The surface this antibody Fv covers is a stretch of β-strands and adjoining loops on a YcxB-like domain-containing protein from Actinomycetota. It offers hydrophobic side chains, exposed backbone and several charged residues. All structures and effects on binding described here are computed, not measured.

Target: MLFVDGQSNERLVLDGAWFEKLHGGQSKTRVPASSFRSVTWQDIDRRVRLFSSEREQLVSVTLSFDGGPFVGFVAPAEKRPQLEAIVAGLEAARTTG

Starting Fv: VH: QVQLVQSGAEVKKPGASVKVSCKASGYTFTSVAIHWVRQAPGQGLEWMGTIGQRFTYINYAQKFQGRVSMTRDTSTSTVYMELSSLRYEDTAVYYCARQGPHKRRGGRPTSGPYLDYWGQGTLVTVSS VL: QSVLTQPASVSGSPGQSITISCTGTSSDIGLLGPFSWYQQHPGKAPKLMIYEDNKRASGVSSRFSGSKSGNTASLTISGLQAEDEADYYCFSFTVSDQWVFGGGTKLTVL

Binder residues carry H: or L: for the heavy or light chain, and target residues have no prefix. Numbering is sequential along each chain. At the start, H:Pro113, L:Phe93 and L:Trp99 gather around Phe70, H:Phe55 and H:Tyr57 rest on Pro32 and Pro69 respectively, and L:Asp97 pairs with Lys21 and Lys28. Each variant is built on and compared with the working design, the best so far.

H:Y57N underperforms the starting design in silico. The tyrosine in CDR-H2 lies against Thr29 and Pro69, a surface that a small, polar asparagine probably cannot cover. The variant cannot be placed reliably on the target, so its contacts are unknown.

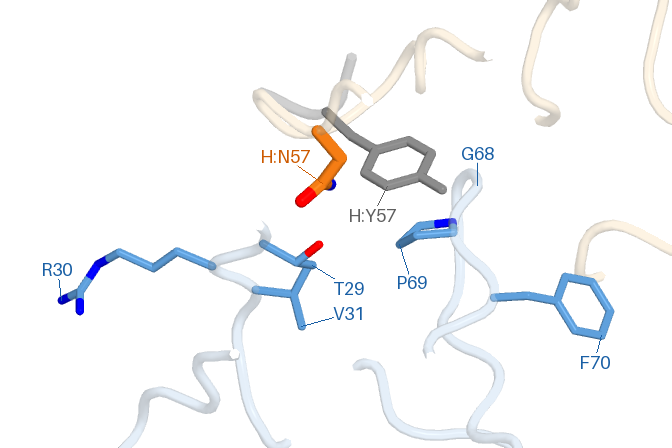
H:Y57N near Thr29, Pro69 and Phe70, with the old side chain in gray, the new one in orange and target residues in blue. These views use one predicted model apiece and draw its polar contacts as dashes; a bond that most other predictions lack is treated as absent in the text.

With H:T56S + L:D97N, predicted binding is weaker. Either residue at H:56 only grazes Arg30. In CDR-L3, asparagine hydrogen-bonds to Lys21 and the Gly72 backbone but cannot form the aspartate's two salt bridges. The lost charge is the likelier cause, though the pair does not isolate it.

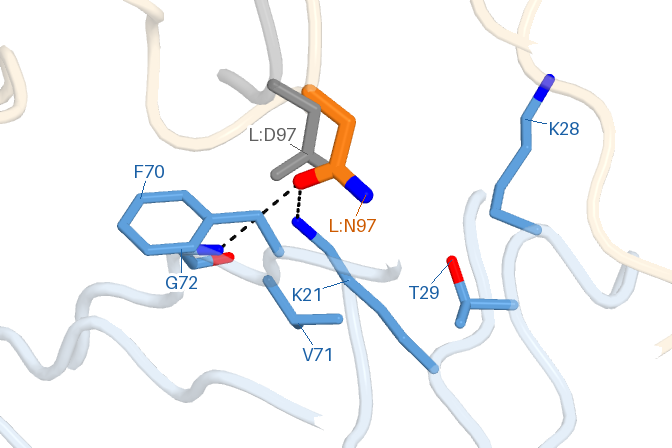
L:D97N with Lys21, Lys28 and Gly72.

H:T30A is predicted to be neutral and is not kept. Threonine and alanine both sit at the fringe of the interface near Gly67, with little contact to gain or lose.

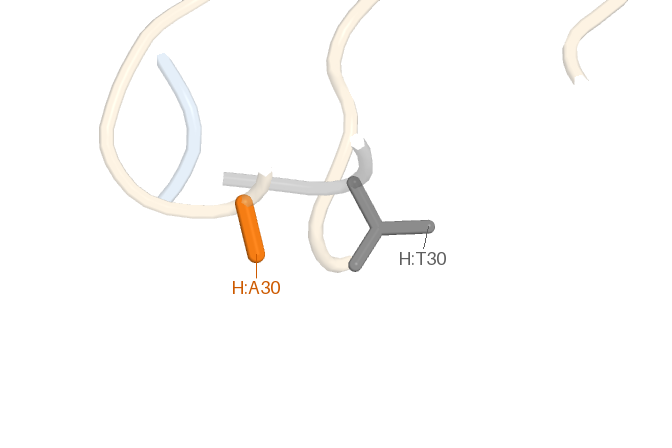
H:T30A, with no target residue near enough to draw.

H:A33L + H:T110I is expected to reduce affinity. Leucine presses against Gly68 and Pro69, where alanine only brushes the loop, while isoleucine meets Arg37 much as threonine does. The added contact brings no benefit, perhaps because there is little room beside this loop.

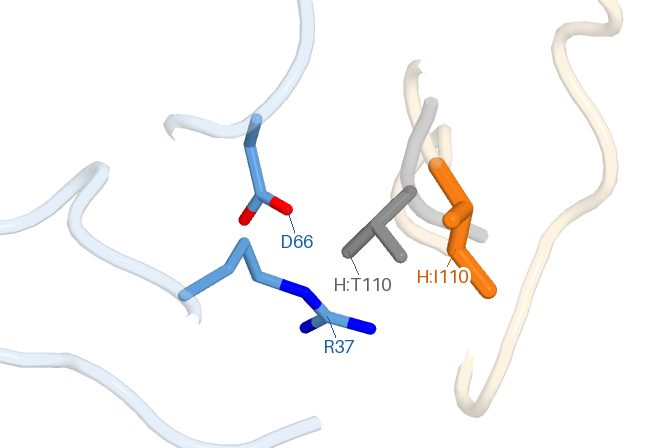
H:T110I beside Arg37 and Asp66.

H:V32T outperforms the start in silico and becomes the working design. Threonine, similar to valine in shape but bearing a hydroxyl, lightly touches Gly68 as well as Gly67. Elsewhere, H:Gln99 settles against Gly68 and L:Asp97 loses its salt bridge to Lys28. These contacts do not clearly explain the gain, which may come from a small adjustment of the loops.

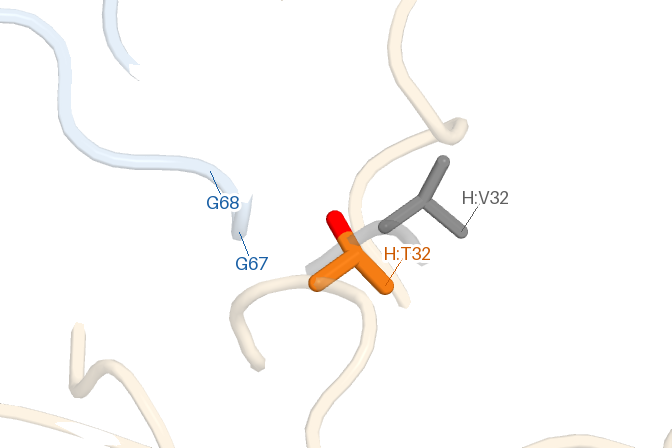
H:V32T next to Gly67 and Gly68.

H:Y57L + H:H102F is predicted to bind far more weakly. In the working design, H:Tyr57 also hydrogen-bonds to the Phe70 backbone. Leucine gives up that bond and the Thr29 contact, keeping only Pro69. In CDR-H3, histidine lies against Arg37 and hydrogen-bonds to it, whereas phenylalanine finds no lasting partner. The Fv shifts, and the backbone bond between H:Thr56 and Arg30 breaks. Either substitution could be responsible.

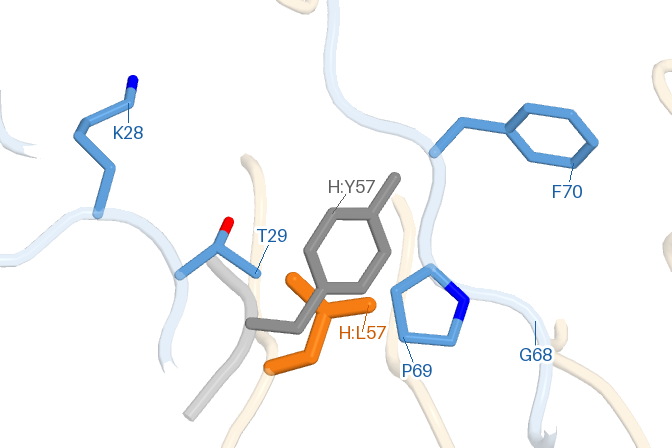
H:Y57L with Thr29, Pro69 and Phe70.

Predicted binding is also much weaker for H:Y57L + L:G30E. Leucine again holds only Pro69, and the glutamate merely skims Ile44 and Arg46, where glycine skims Gln42. The Fv moves and again loses the Arg30 backbone bond, while CDR-L3 picks up hydrogen bonds to Lys21 and Lys28. The shared loss of tyrosine is the simplest explanation for both leucine results.

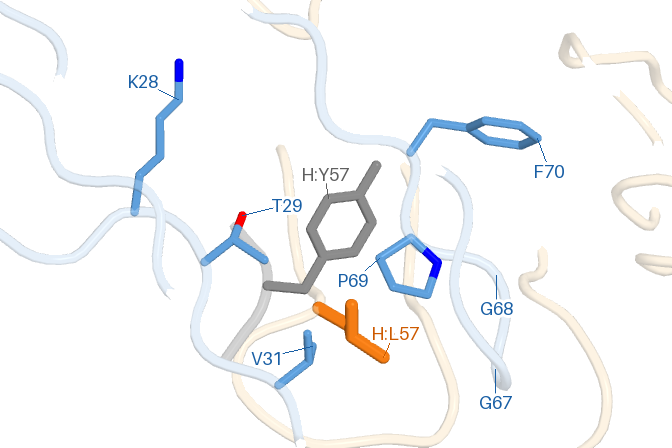
H:Y57L amid Thr29, Val31, Pro69 and Phe70.

H:Q99V leaves predicted binding about unchanged, and glutamine stays. It hydrogen-bonds to the Gly68 backbone and touches Gly68 and Phe70, while valine makes no consistent contact. The bond may be worth little because burying a polar group costs it interactions with water.

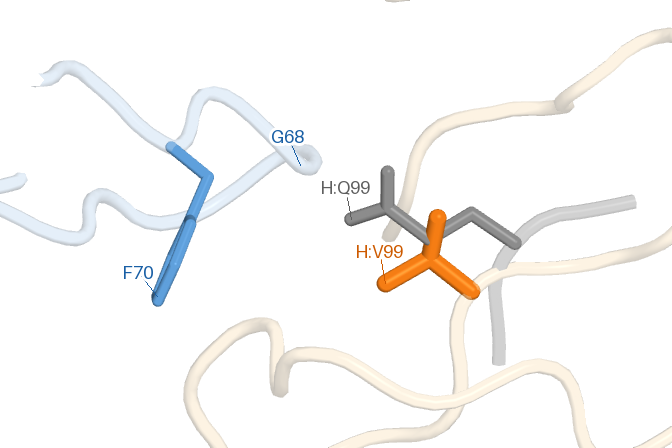
H:Q99V facing Gly68 and Phe70.

H:F55V is predicted to be deleterious. The phenyl ring spans Trp18, Val31 and Pro32, while valine reaches only Pro69, and the neighbouring H:Thr56 loses its backbone bond to Arg30. A salt bridge gained between H:Arg54 and Asp66 does not compensate. A large ring on this hydrophobic patch seems to help seat CDR-H2.

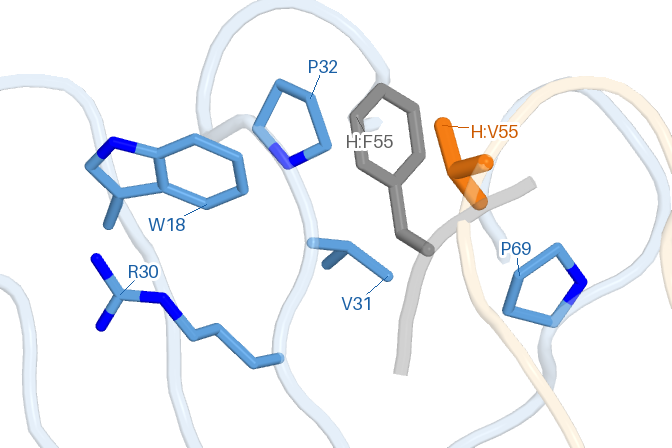
H:F55V among Trp18, Val31, Pro32 and Pro69.

H:K103Y + L:D97Y underperforms by a wide margin in silico. At H:103, only a faint contact with Arg37 disappears. The tyrosine at L:97 lies along Gly72 and Phe73, bonds to the backbone of Phe73 and Val74, and removes a negative charge near Glu10. However, the Lys21 salt bridge and Gly72 hydrogen bond are gone, and the Fv is displaced. As with asparagine, the new contacts appear not to replace the carboxylate.

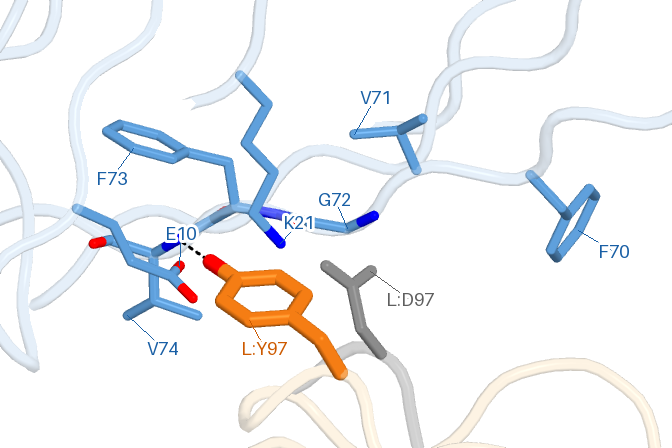
L:D97Y with Glu10, Lys21, Gly72, Phe73 and Val74.

H:P109I + L:G33Q is expected to enhance affinity, and both substitutions are carried forward. In CDR-L1, glutamine reaches Thr62 from a position where glycine has no stable contact. Isoleucine does not engage the target here, whereas proline just reaches Ser38. H:Ala33 gains a backbone bond to Gly67, and light-chain contacts with Gln42 and Val74 lapse. Filling space beside Thr62 may help, as may freeing CDR-H3 from a proline's constraint.

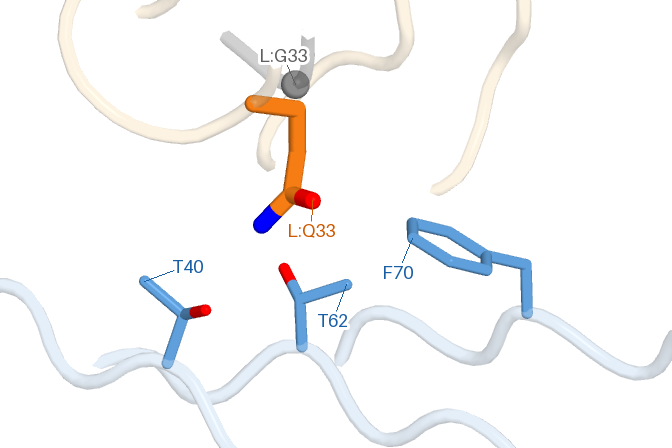
L:G33Q near Thr40, Thr62 and Phe70.

H:T30S + H:Y57F is predicted to be strongly deleterious. Serine, like threonine, hardly meets Gly67. Phenylalanine still covers Thr29 and Pro69 but lacks the hydroxyl that bonds to the Phe70 backbone. Backbone bonds from H:Ile58 to Lys28 and from H:Ala33 to Gly67 also vanish. Since alanine is tolerated at H:30, the missing tyrosine hydroxyl is the probable cause.

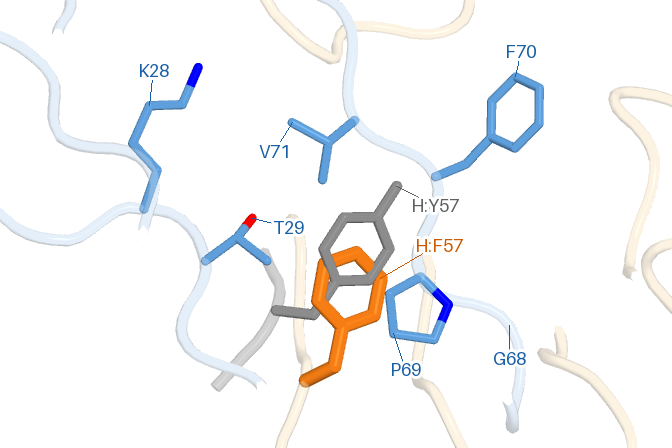
H:Y57F alongside Lys28, Thr29, Pro69 and Phe70.

For H:F55L + H:T56R, predicted binding is far weaker. Leucine retains only Pro32 from the phenylalanine's patch, and arginine loses both the packing and the backbone bond that threonine makes with Arg30. The Fv changes position, and H:Tyr57 and H:Ile58 lose their hydrogen bonds too, suggesting that these CDR-H2 residues hold the target as a unit.

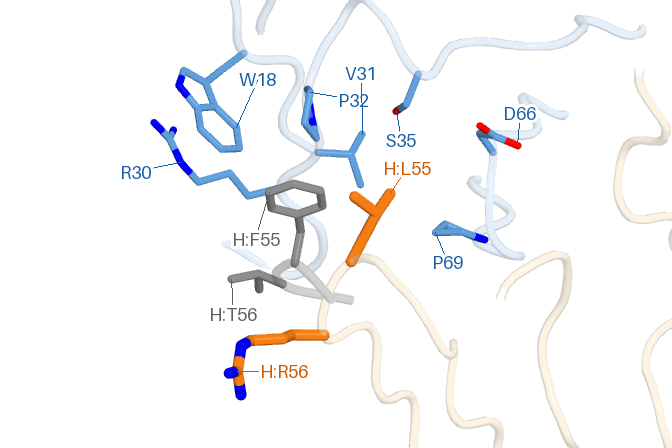
H:F55L + H:T56R with Trp18, Arg30, Val31 and Pro32.

H:H102N + H:P113F is predicted to bind more tightly, and the pair joins the working design. By this stage, the histidine and proline make only glancing contact with Arg37 and Phe70. H:Asn102 bonds to Arg37 through its own backbone, and H:Phe113 sets its ring against Phe70. The previously introduced H:Ile109 now lies on Thr62, Leu63 and Ser64, although H:Ala33 releases Gly67 and L:Phe93 leaves Val71 and Gly72. A better-seated CDR-H3 is a plausible explanation, but neither substitution can be credited alone.

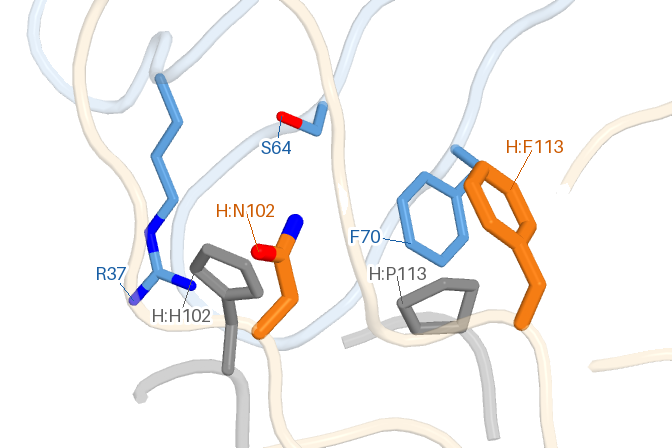
H:H102N + H:P113F with Arg37, Ser64 and Phe70.

H:Q99L + L:Q33N underperforms in silico. Leucine contacts Gly68 and Phe70 without the glutamine's hydrogen bond, while the shorter asparagine still bonds to Thr62. H:Ile109 moves from Thr62, Leu63 and Ser64 to Arg37. Given the neutral result for valine at H:99, this rearrangement may matter more than the missing bond.

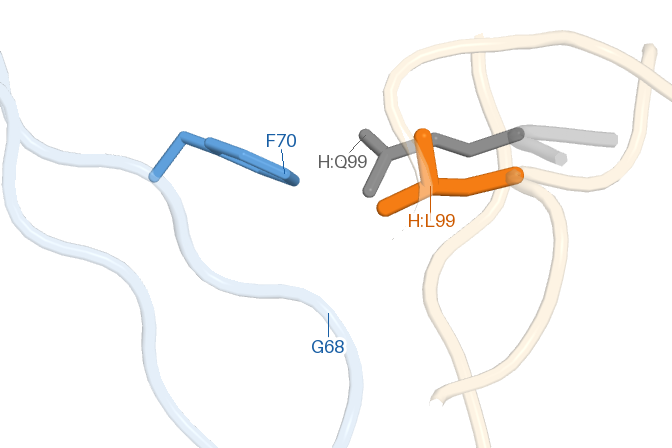
H:Q99L beside Gly68 and Phe70.

H:A33R + H:I58S is expected to reduce affinity sharply. The alanine sits just off Gly67 and Gly68, and the isoleucine pairs its backbone with that of Lys28. No dependable binding arrangement emerges for the variant, so crowding of the target loop by arginine is only a guess, though it fits the earlier leucine result at H:33.

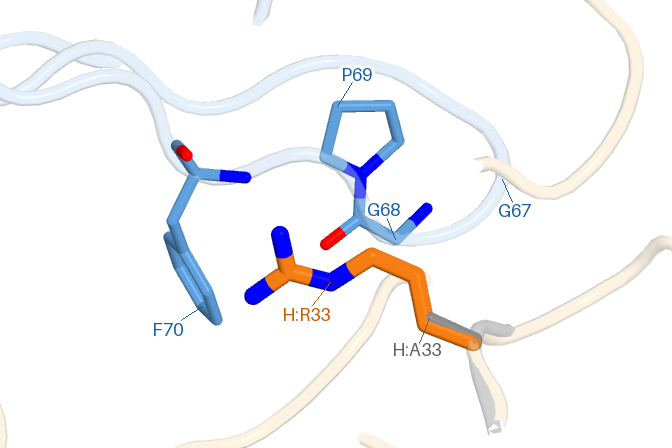
H:A33R overlaid on the working design's pose, near Gly67, Gly68, Pro69 and Phe70.

H:T56L performs on a par with the working design in silico and is not adopted. Leucine preserves the Arg30 contact and backbone bond and extends across Ser27, Lys28 and Thr29. The backbone pairing appears to count for more here than extra side-chain contact.

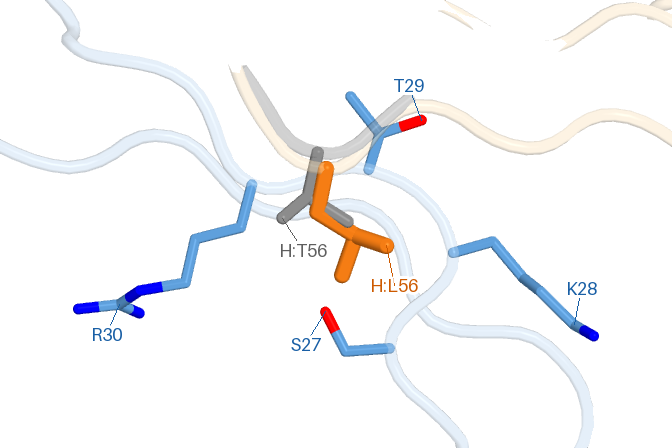
H:T56L along Ser27, Lys28, Thr29 and Arg30.

The best design overall carries H:V32T + H:H102N + H:P109I + H:P113F + L:G33Q. Its predicted binding is far stronger than that of the start, and its interface is modelled with confidence.

Final Fv: VH: QVQLVQSGAEVKKPGASVKVSCKASGYTFTSTAIHWVRQAPGQGLEWMGTIGQRFTYINYAQKFQGRVSMTRDTSTSTVYMELSSLRYEDTAVYYCARQGPNKRRGGRITSGFYLDYWGQGTLVTVSS VL: QSVLTQPASVSGSPGQSITISCTGTSSDIGLLQPFSWYQQHPGKAPKLMIYEDNKRASGVSSRFSGSKSGNTASLTISGLQAEDEADYYCFSFTVSDQWVFGGGTKLTVL

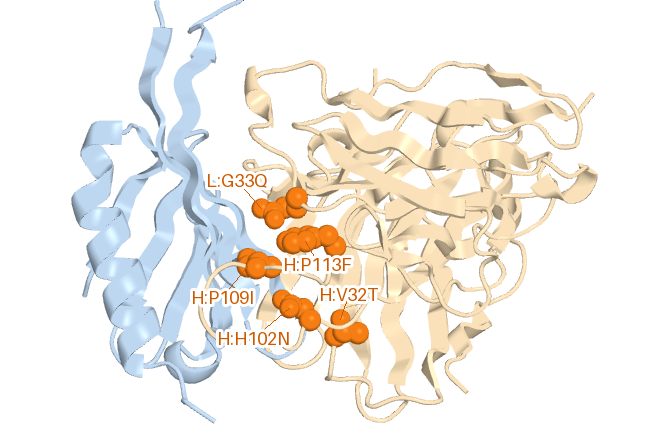
The final complex, with the target in pale blue, the binder in pale orange and side chains that differ from the start as orange spheres.

The predictions favor a binder that surrounds Phe70 with aromatic side chains, here H:Tyr57, H:Phe113, L:Phe93 and L:Trp99. Tyrosine is preferred at H:57, apparently for both its ring and its hydroxyl. Beside it, phenylalanine at H:55 covers Val31 and Pro32, and the backbones of H:56 and H:58 pair with Arg30 and Lys28. Threonine is favored over valine at H:32. In the best model, CDR-H3 hydrogen-bonds along Phe36 to Thr40, largely through its backbone, with hydrophobic H:Ile109 on the strands and H:Arg105 paired with Asp66. The favored light chain offers a carboxylate at L:97 for Lys21, a glutamine at L:33 for Thr62, and a hydrophobic L:Val95 for Ile44 and Val74.

The predictions argue against smaller side chains at H:55 and H:57. On the evidence of paired substitutions only, they also disfavor bulk at H:33 and loss of the charge at L:97. H:30, H:56 and H:99 each tolerate at least one replacement, and extra contacts are not expected to help if they come at the cost of the CDR-H2 backbone pairing or the Lys21 salt bridge.